# A minibinder against pyridoxal phosphate homeostasis protein

The starting design was a helical minibinder of 86 residues, modelled with its first two helices and their connecting loop lying against a largely helical patch of pyridoxal phosphate homeostasis protein from Pseudomonadota. All structures and changes in binding described here were computed, and none was measured.

Target sequence: MSDVVANLNAVKAVIARAEKEARRENGSVTLVAVSKTFDAQAIRPALDAGQRVFGENRVQEARGKWPALREAWASIELHLIGPLQSNKAADAVALFDAIETVDREKIAAALASEIRKQGKSPKLYVQVNTGLEPQKAGIPPQEAVAFVERCRKEHGLVIEGLMCIPPAGENPGPHFALLEKLAREAHVEKLSMGMSGDYETAIGFGATSVRVGAAIFGGRAYSASV

Starting binder sequence: MSEVLEFAIKLKNYLEKDIDPDGKFSPSEMRVLALVILDDETEEEDLDFFFDLYSDVEETGEDVDVSDIIYALKEIIERLEEEEEE

Predicted structure:
Amino acid sequence: MSDVVANLNAVKAVIARAEKEARRENGSVTLVAVSKTFDAQAIRPALDAGQRVFGENRVQEARGKWPALREAWASIELHLIGPLQSNKAADAVALFDAIETVDREKIAAALASEIRKQGKSPKLYVQVNTGLEPQKAGIPPQEAVAFVERCRKEHGLVIEGLMCIPPAGENPGPHFALLEKLAREAHVEKLSMGMSGDYETAIGFGATSVRVGAAIFGGRAYSASV
Amino acid sequence: MSEVLEFAIKLKNYLEKDIDPDGKFSPSEMRVLALVILDDETEEEDLDFFFDLYSDVEETGEDVDVSDIIYALKEIIERLEEEEEE
Repeated sequence: MSDVVANLNAVKAVIARAEKEARRENGSVTLVAVSKTFDAQAIRPALDAGQRVFGENRVQEARGKWPALREAWASIELHLIGPLQSNKAADAVALFDAIETVDREKIAAALASEIRKQGKSPKLYVQVNTGLEPQKAGIPPQEAVAFVERCRKEHGLVIEGLMCIPPAGENPGPHFALLEKLAREAHVEKLSMGMSGDYETAIGFGATSVRVGAAIFGGRAYSASV
Repeated sequence: MSEVLEFAIKLKNYLEKDIDPDGKFSPSEMRVLALVILDDETEEEDLDFFFDLYSDVEETGEDVDVSDIIYALKEIIERLEEEEEE
């Protein structure tokens, strides 16, 4: 935990180098610091160092720690990067600035209802199951473009991006390329892809945000964070 | 530059830079590549070598040498670059 600031700075340096190697503008990639399983005290050093964008997997955990942090630090941007049950849509819209896990009609409808009711406008990403793993979250790649259009036309949602989590043990480059291709076809600009083991590769394929947890907060633990 | 040409170049460079030259792709990894490369807007003859490679993988269920994938991507790049010079 005492090394959180050093780890954060190291990750940011790697991102900056990957941006340069990919001939992308400095600062074009957003670091989402994945803070799941860490309490407010553990997160504070990253906030003190200037990190403002964080990712959480679970709405209820985030409700327990982020309202107080927002009172102490301005400009916090909070992303839901884990699965969302429709009965948590109200809480998710109230708390999160971005929701990256829109992957089915029921969630799209629930979010649209709560966005209208609460007068909010969280950034929305459709999650794509690029590996076609039957028990995994995400819309199948073949359905992703049509689903984005239904979110727009049938639910009145603004979809800003796509998100993927490639299968563990597979080479991630093809998955990142597929997500980039689908984003072009769906006319969305944001790509949330790349995690602790592969965010440099993801930047090369056009990632606009990367989700890094264990490399910042986890010390020596091995984890498939996100 | 056509979309397929752009992705073929990115994927070729990725395979050459980041993957063991003696490595292999599984059938599931090849399926993802096919979703990127094979589309209806590119002439079939420009994609034939890659399509044949992918079809063989679907039939046999065997892993594919990375070197064969790179070769197939180079063929796509060469053919499409010639067309875009017109």

From the binder's first helix, F7, L11 and Y14 covered a surface that included the target's G173, P174, A177 and F205, while E6 and K10 formed salt bridges with the target's R184 and E180. In the binder's loop, I19 and F25 lay against target N171. The second helix offered S28 and E29 for hydrogen bonds to target E170 and N171, followed by V32, L33, L35 and V36 around target P174 and L178.

Each trial made two replacements in the baseline, meaning the best design so far, and was compared with it.

## The first helix and the nonpolar face of the second

Trial 1 changed E to A at position 6 and L to Y at position 11, and predicted affinity fell sharply. E6 had paired with target R184, and L11 had rested against target A177 and F205. The variant could not be placed reliably, so its contacts were unknown. Alanine cannot form a salt bridge, and tyrosine may have been too large for the leucine's space.

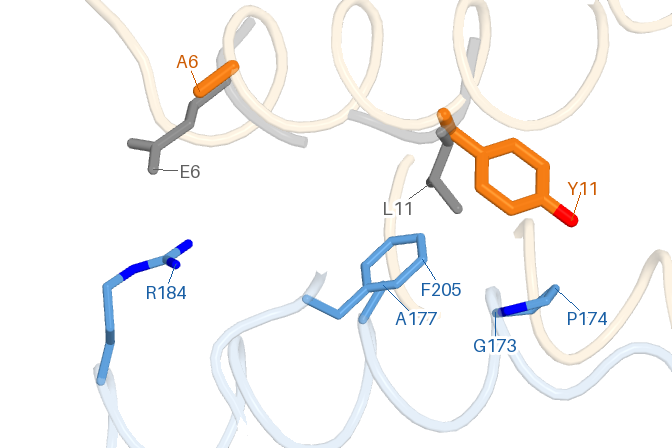
E to A at position 6 and L to Y at position 11 near target A177, R184 and F205, with old side chains gray, new ones orange and target residues blue. Only one of the repeated predictions is pictured each time, with dashes for its possible hydrogen bonds; the discussion ignores those that don't recur across predictions.

In trial 2, K to V at position 10 with L to D at position 35 was predicted to be severely damaging. V10 still touched target F205 but gave up the lysine's salt bridge to target E180. D35 kept the contact with target L178 and the backbone hydrogen bond to target K181, but no longer reached target P141. Losing a charge pair and putting a carboxylate on a nonpolar surface could both have been costly.

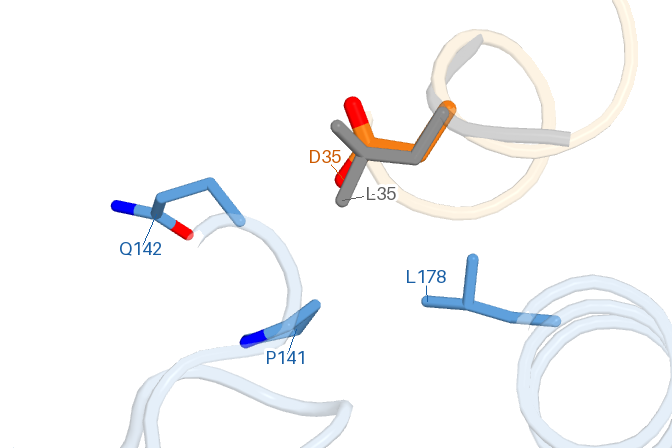
L to D at position 35, beside target P141, Q142 and L178.

Trial 3 combined E to D at position 6 with D to N at position 18, and the pair was predicted to be tolerated, with essentially no change. The shorter D6 still bridged to target R184, although it also lay near the negative charge of target E180. D18 had only grazed target T201, and N18 made no consistent contact, so there was apparently little to lose. Neither replacement was kept.

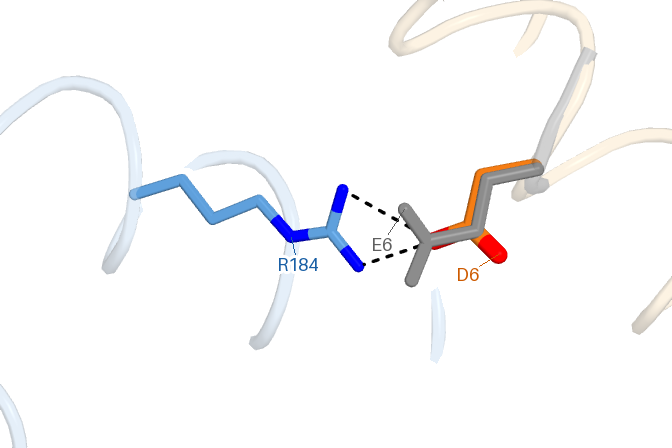
E to D at position 6, with target R184.

Trial 4, K to Q at position 10 and V to I at position 32, gave what was expected to be a much weaker binder. Q10 exchanged the salt bridge to target E180 for a hydrogen bond, while I32 met the same target residues as valine had: P174, H175 and L178. Either the lysine's charge mattered or the extra carbon crowded a close fit, and possibly both.

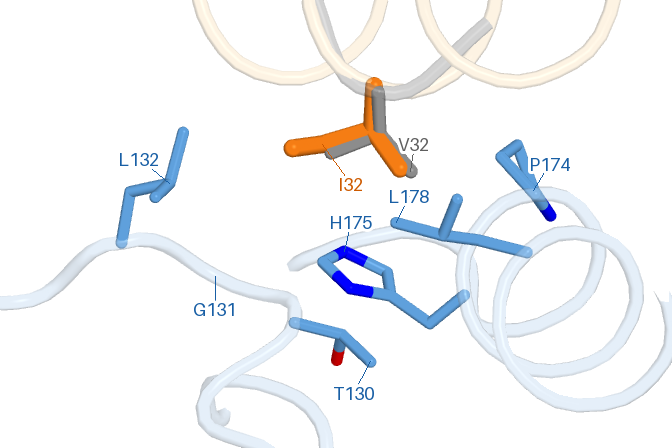
V to I at position 32, among target P174, H175 and L178.

Replacing F with D at position 7 and F with H at position 25, in trial 5, was predicted to diminish binding greatly. The F7 ring had spread across target A177, E180, K181 and R184, a reminder that long charged side chains also offer hydrocarbon surface. D7 gained a salt bridge to target R184, as did binder E3, but it sat near the like charge of target E180, and the bridges from binder E6 and K10 disappeared. H25 hydrogen-bonded to target N171 but left target P174. The new polar contacts apparently could not repay these losses.

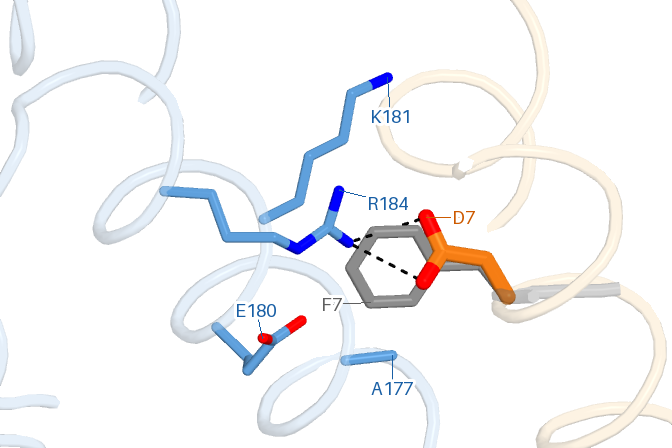
F to D at position 7, with target A177, E180, K181 and R184.

Trial 6 introduced E to S at position 3 and V to Y at position 32, a combination predicted to be very harmful. Serine removed a charge that had been close to the similarly charged target E185, which would ordinarily seem favorable. However, no dependable binding arrangement emerged. A plausible cause was the bulk of tyrosine where valine had fitted among target P174, H175 and L178.

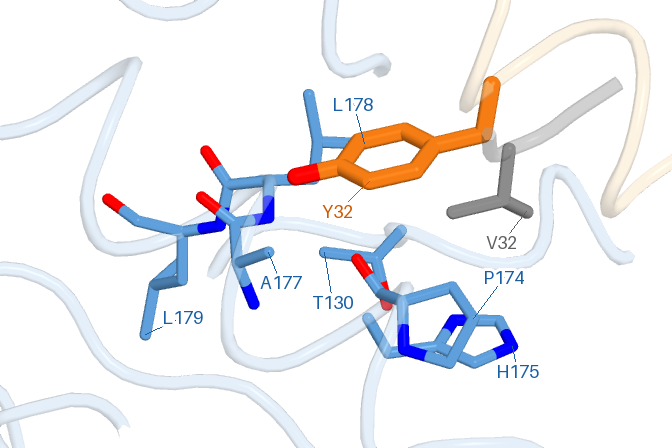
V to Y at position 32, superimposed on the baseline's pose near target P174, H175 and L178.

## Around the target's N171 and P174

Trial 7 changed L to I at position 11 and Y to T at position 14, and predicted affinity fell. I11 retained target A177 and F205 and added P174. Y14, however, had hydrogen-bonded to the backbone of target G173 and covered G173, P174, T201 and F205, whereas threonine only brushed the last two. Contacts shifted elsewhere too, including loss of the hydrogen bond from binder S28 to target E170. The missing ring seemed the likelier cause.

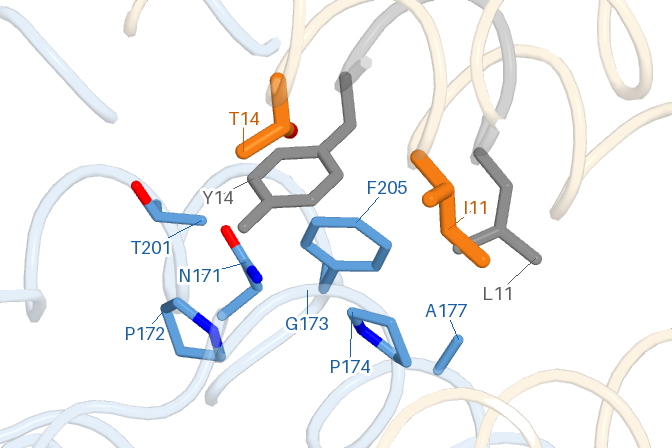
L to I at position 11 and Y to T at position 14, near target G173, P174, T201 and F205.

In trial 8, L to Y at position 11 and F to W at position 25 were together predicted to be highly damaging. Both enlarged residues already in contact, L11 with target A177 and F205, and F25 with target N171 and P174. The variant's position on the target was uncertain. Since the same had happened in trial 1, suspicion fell on Y11, although it was not tested alone.

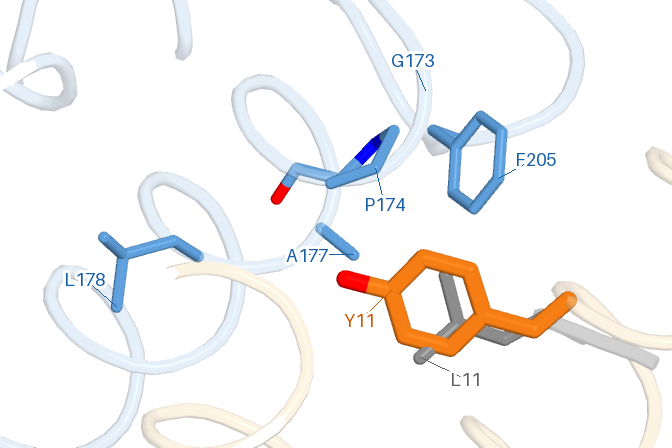
L to Y at position 11, with target P174, A177 and F205.

Trial 9 paired I to Q at position 19 with R to H at position 31, and was predicted to diminish binding. Q19 made a hydrogen bond to target N171 in place of the isoleucine's packing, while binder position 31 stayed at the fringe of the interface. Binder Y14 and L33 both lost contact with target P174. An exposed hydrogen bond competes with water and may have been poor compensation.

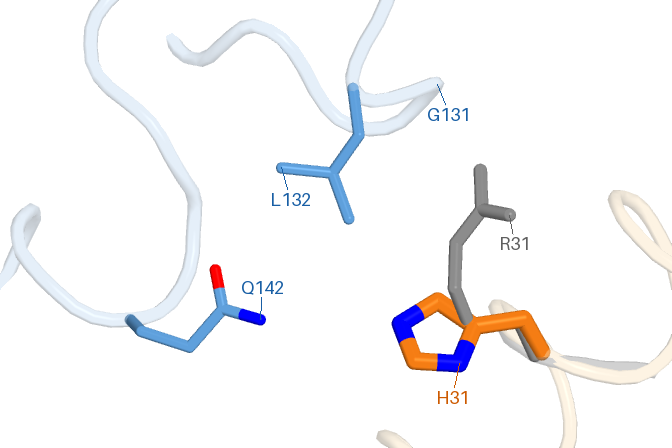
R to H at position 31, near target G131, L132 and Q142.

With F to M at position 25 and E to R at position 29, trial 10 showed a steep fall in predicted affinity. F25 had lain on target N171 and P174, and E29 had hydrogen-bonded to both the backbone and side chain of that asparagine. Arginine might have been expected to suit the neighboring target E170, but the complex could not be modelled with confidence. The glutamate's hydrogen bonds may have been worth more than relief from repulsion.

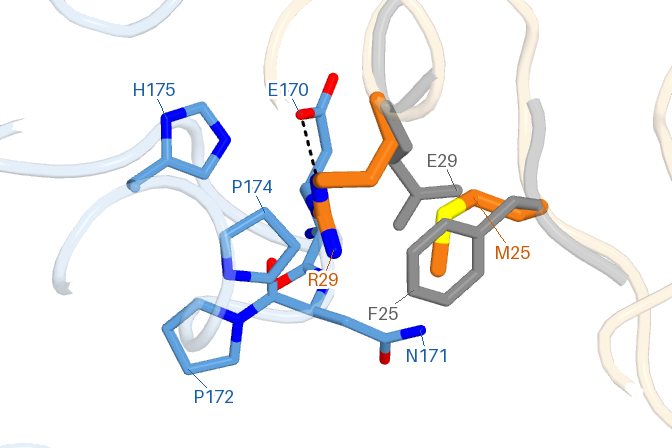
F to M at position 25 and E to R at position 29, beside target E170, N171 and P174.

## The aromatic contacts and their neighbors

Trial 11 made two replacements, F to W at position 7 and L to F at position 33, and was expected to yield a far weaker binder. W7 remained against target E180, K181 and R184 but lost A177, while F33 touched target P174 as leucine had. The larger rings may have fitted less well, but these modest contact changes did not explain so large a drop.

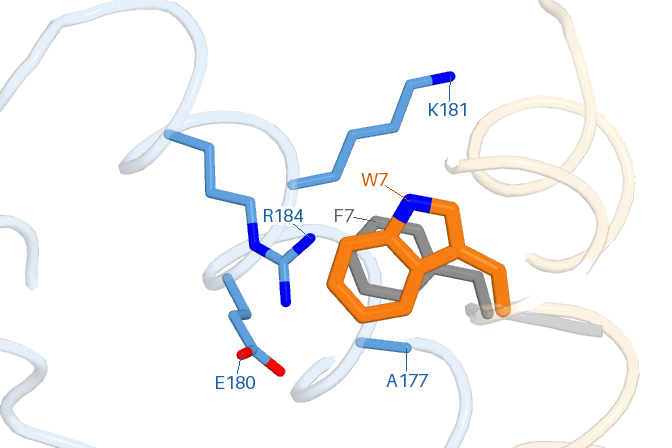
F to W at position 7, with target A177, E180, K181 and R184.

Y to I at position 14 and L to W at position 35, tried in trial 12, were predicted to be strongly harmful. No trustworthy pose was obtained. Isoleucine could not supply the tyrosine's hydrogen bond to target G173, and tryptophan may have been too broad for the site at target P141 and L178.

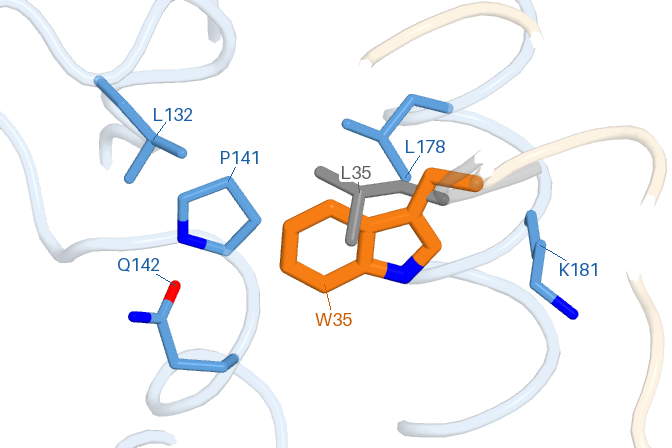
L to W at position 35, near target P141, L178 and K181.

Trial 13 changed I to Y at position 19 and E to V at position 29, which was predicted to be damaging. Y19 found no lasting partner where isoleucine had met target N171. V29 lay against target E170 and P174 without charge repulsion, but also without the hydrogen bonds to target N171. Binder Y14 picked up that asparagine, while both Y14 and F25 lost target P174. Again, removing a like charge had not been enough.

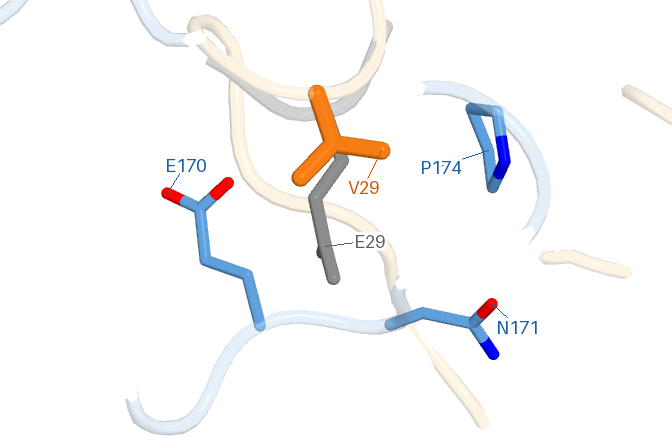
E to V at position 29, with target E170, N171 and P174.

In trial 14, L to F at position 11 with L to I at position 38 lowered predicted affinity. Binder position 38 only skimmed target K181 in either form. F11 kept target F205 but exchanged A177 for G173 and P174, and binder F7 came away from target E180 and K181. This suggested that extra bulk at position 11 disturbed the seating of the first helix.

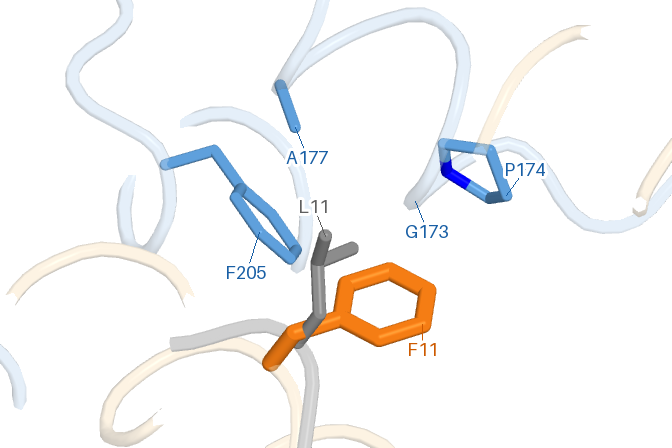
L to F at position 11, among target G173, P174, A177 and F205.

Trial 15 brought together Y to V at position 14 and L to Q at position 35, and was predicted to diminish binding severely. The variant had no well-defined placement. Valine lacked the reach and hydroxyl that Y14 had used at target G173, and glutamine put a polar amide where leucine had met target P141 and L178. Every smaller residue tried at position 14 had accompanied a loss, though always alongside another replacement.

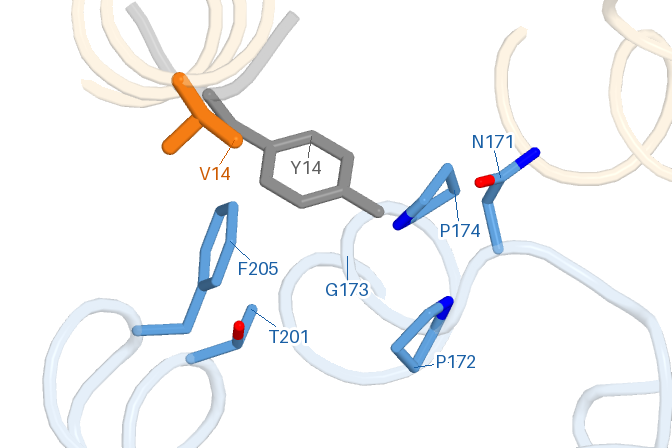
Y to V at position 14, overlaid on the baseline's pose near target G173, P174, T201 and F205.

## The target's L178 surface and T201 edge

Trial 16 changed L to M at position 35 and Y to D at position 71, and predicted affinity rose. M35 preserved the contacts with target P141 and L178 and the backbone hydrogen bond to target K181. Position 71, on the binder's fourth helix, had no persistent target contact before or after. Flexible, nonpolar methionine may have fitted more comfortably, but the contacts did not account for the gain or show which replacement caused it. Both were carried into the new baseline.

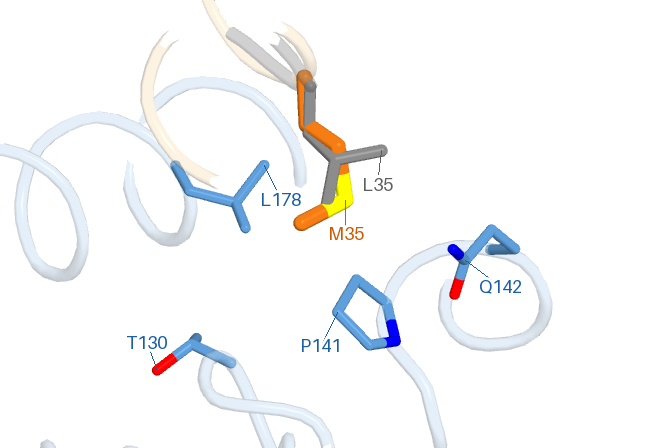
L to M at position 35, with target T130, P141, Q142 and L178.

In trial 17, D to E at position 18 and L to M at position 33 were predicted to be advantageous. Longer by one methylene group, E18 lay against target T201 and hydrogen-bonded to it, where aspartate had scarcely reached. M33 kept the contact with target P174. Added reach would also explain why the short asparagine of trial 3 had brought no gain, although methionine may have contributed here. This variant became the baseline.

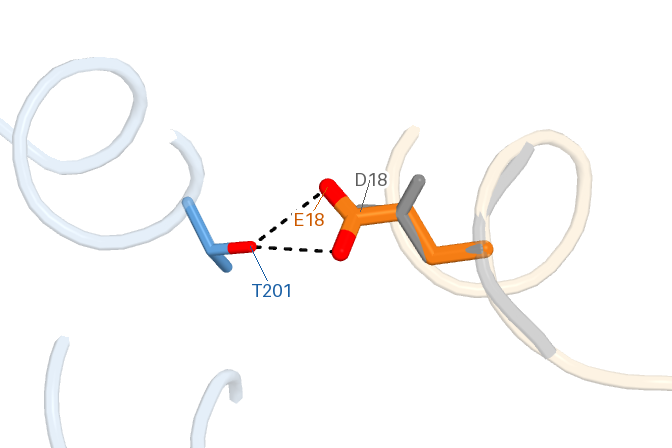
D to E at position 18, with target T201.

Trial 18, E to T at position 18 and V to F at position 36, was expected to give a much weaker binder. Its arrangement on the target was unresolved. Threonine was probably too short to keep the bond to target T201, and phenylalanine may have overfilled the valine's place against target A177 and L178. Both replacements were discarded.

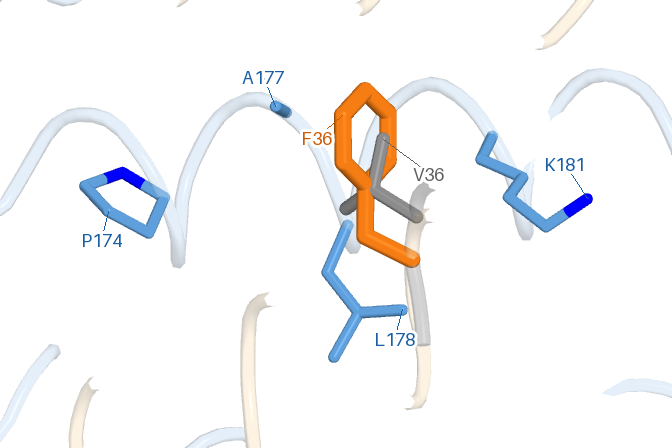
V to F at position 36, near target P174, A177, L178 and K181.

## The interface as a whole

The best design was that of trial 17: MSEVLEFAIKLKNYLEKEIDPDGKFSPSEMRVMAMVILDDETEEEDLDFFFDLYSDVEETGEDVDVSDIIDALKEIIERLEEEEEE

It carried E18, M33, M35 and D71, and its predicted binding was far better than that of the starting design. The confidently modelled interface retained the original contacts and added two features: binder E18 against target T201, and a salt bridge from binder K17 to target E21.

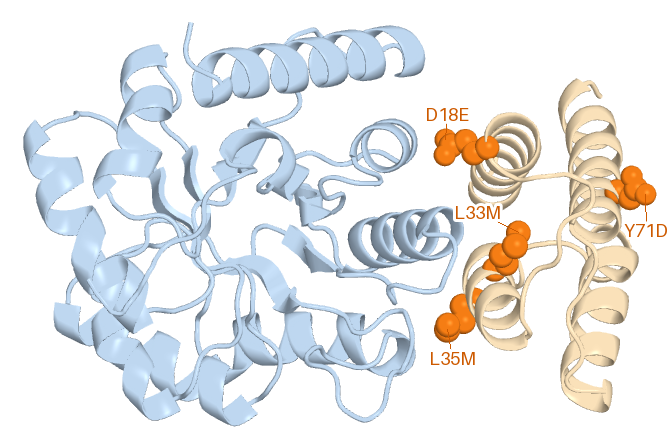
The whole final complex, with the target pale blue, the binder pale orange and side chains that differ from the start as orange spheres.

Because replacements came in pairs, the preferences of single positions remain inferences. On the binder's first helix, the predictions favored phenylalanine at 7, leucine at 11 and tyrosine at 14 to cover the target from G173 to R184 and across to F205. On the second, they favored small valines at 32 and 36 and flexible, nonpolar methionines at 33 and 35, around target P174 and L178. Between the helices, they favored nonpolar I19 and F25 against target N171.

Around this core, the favored polar groups were an acid at 6 for target R184, lysine at 10 for target E180, glutamate at 18 to reach target T201, and glutamate at 29 for target N171, despite the nearby target E170. The predictions argued against larger rings at closely packed positions, smaller residues at 14, and trading nonpolar contact for a polar group at 7, 19, 25 or 35.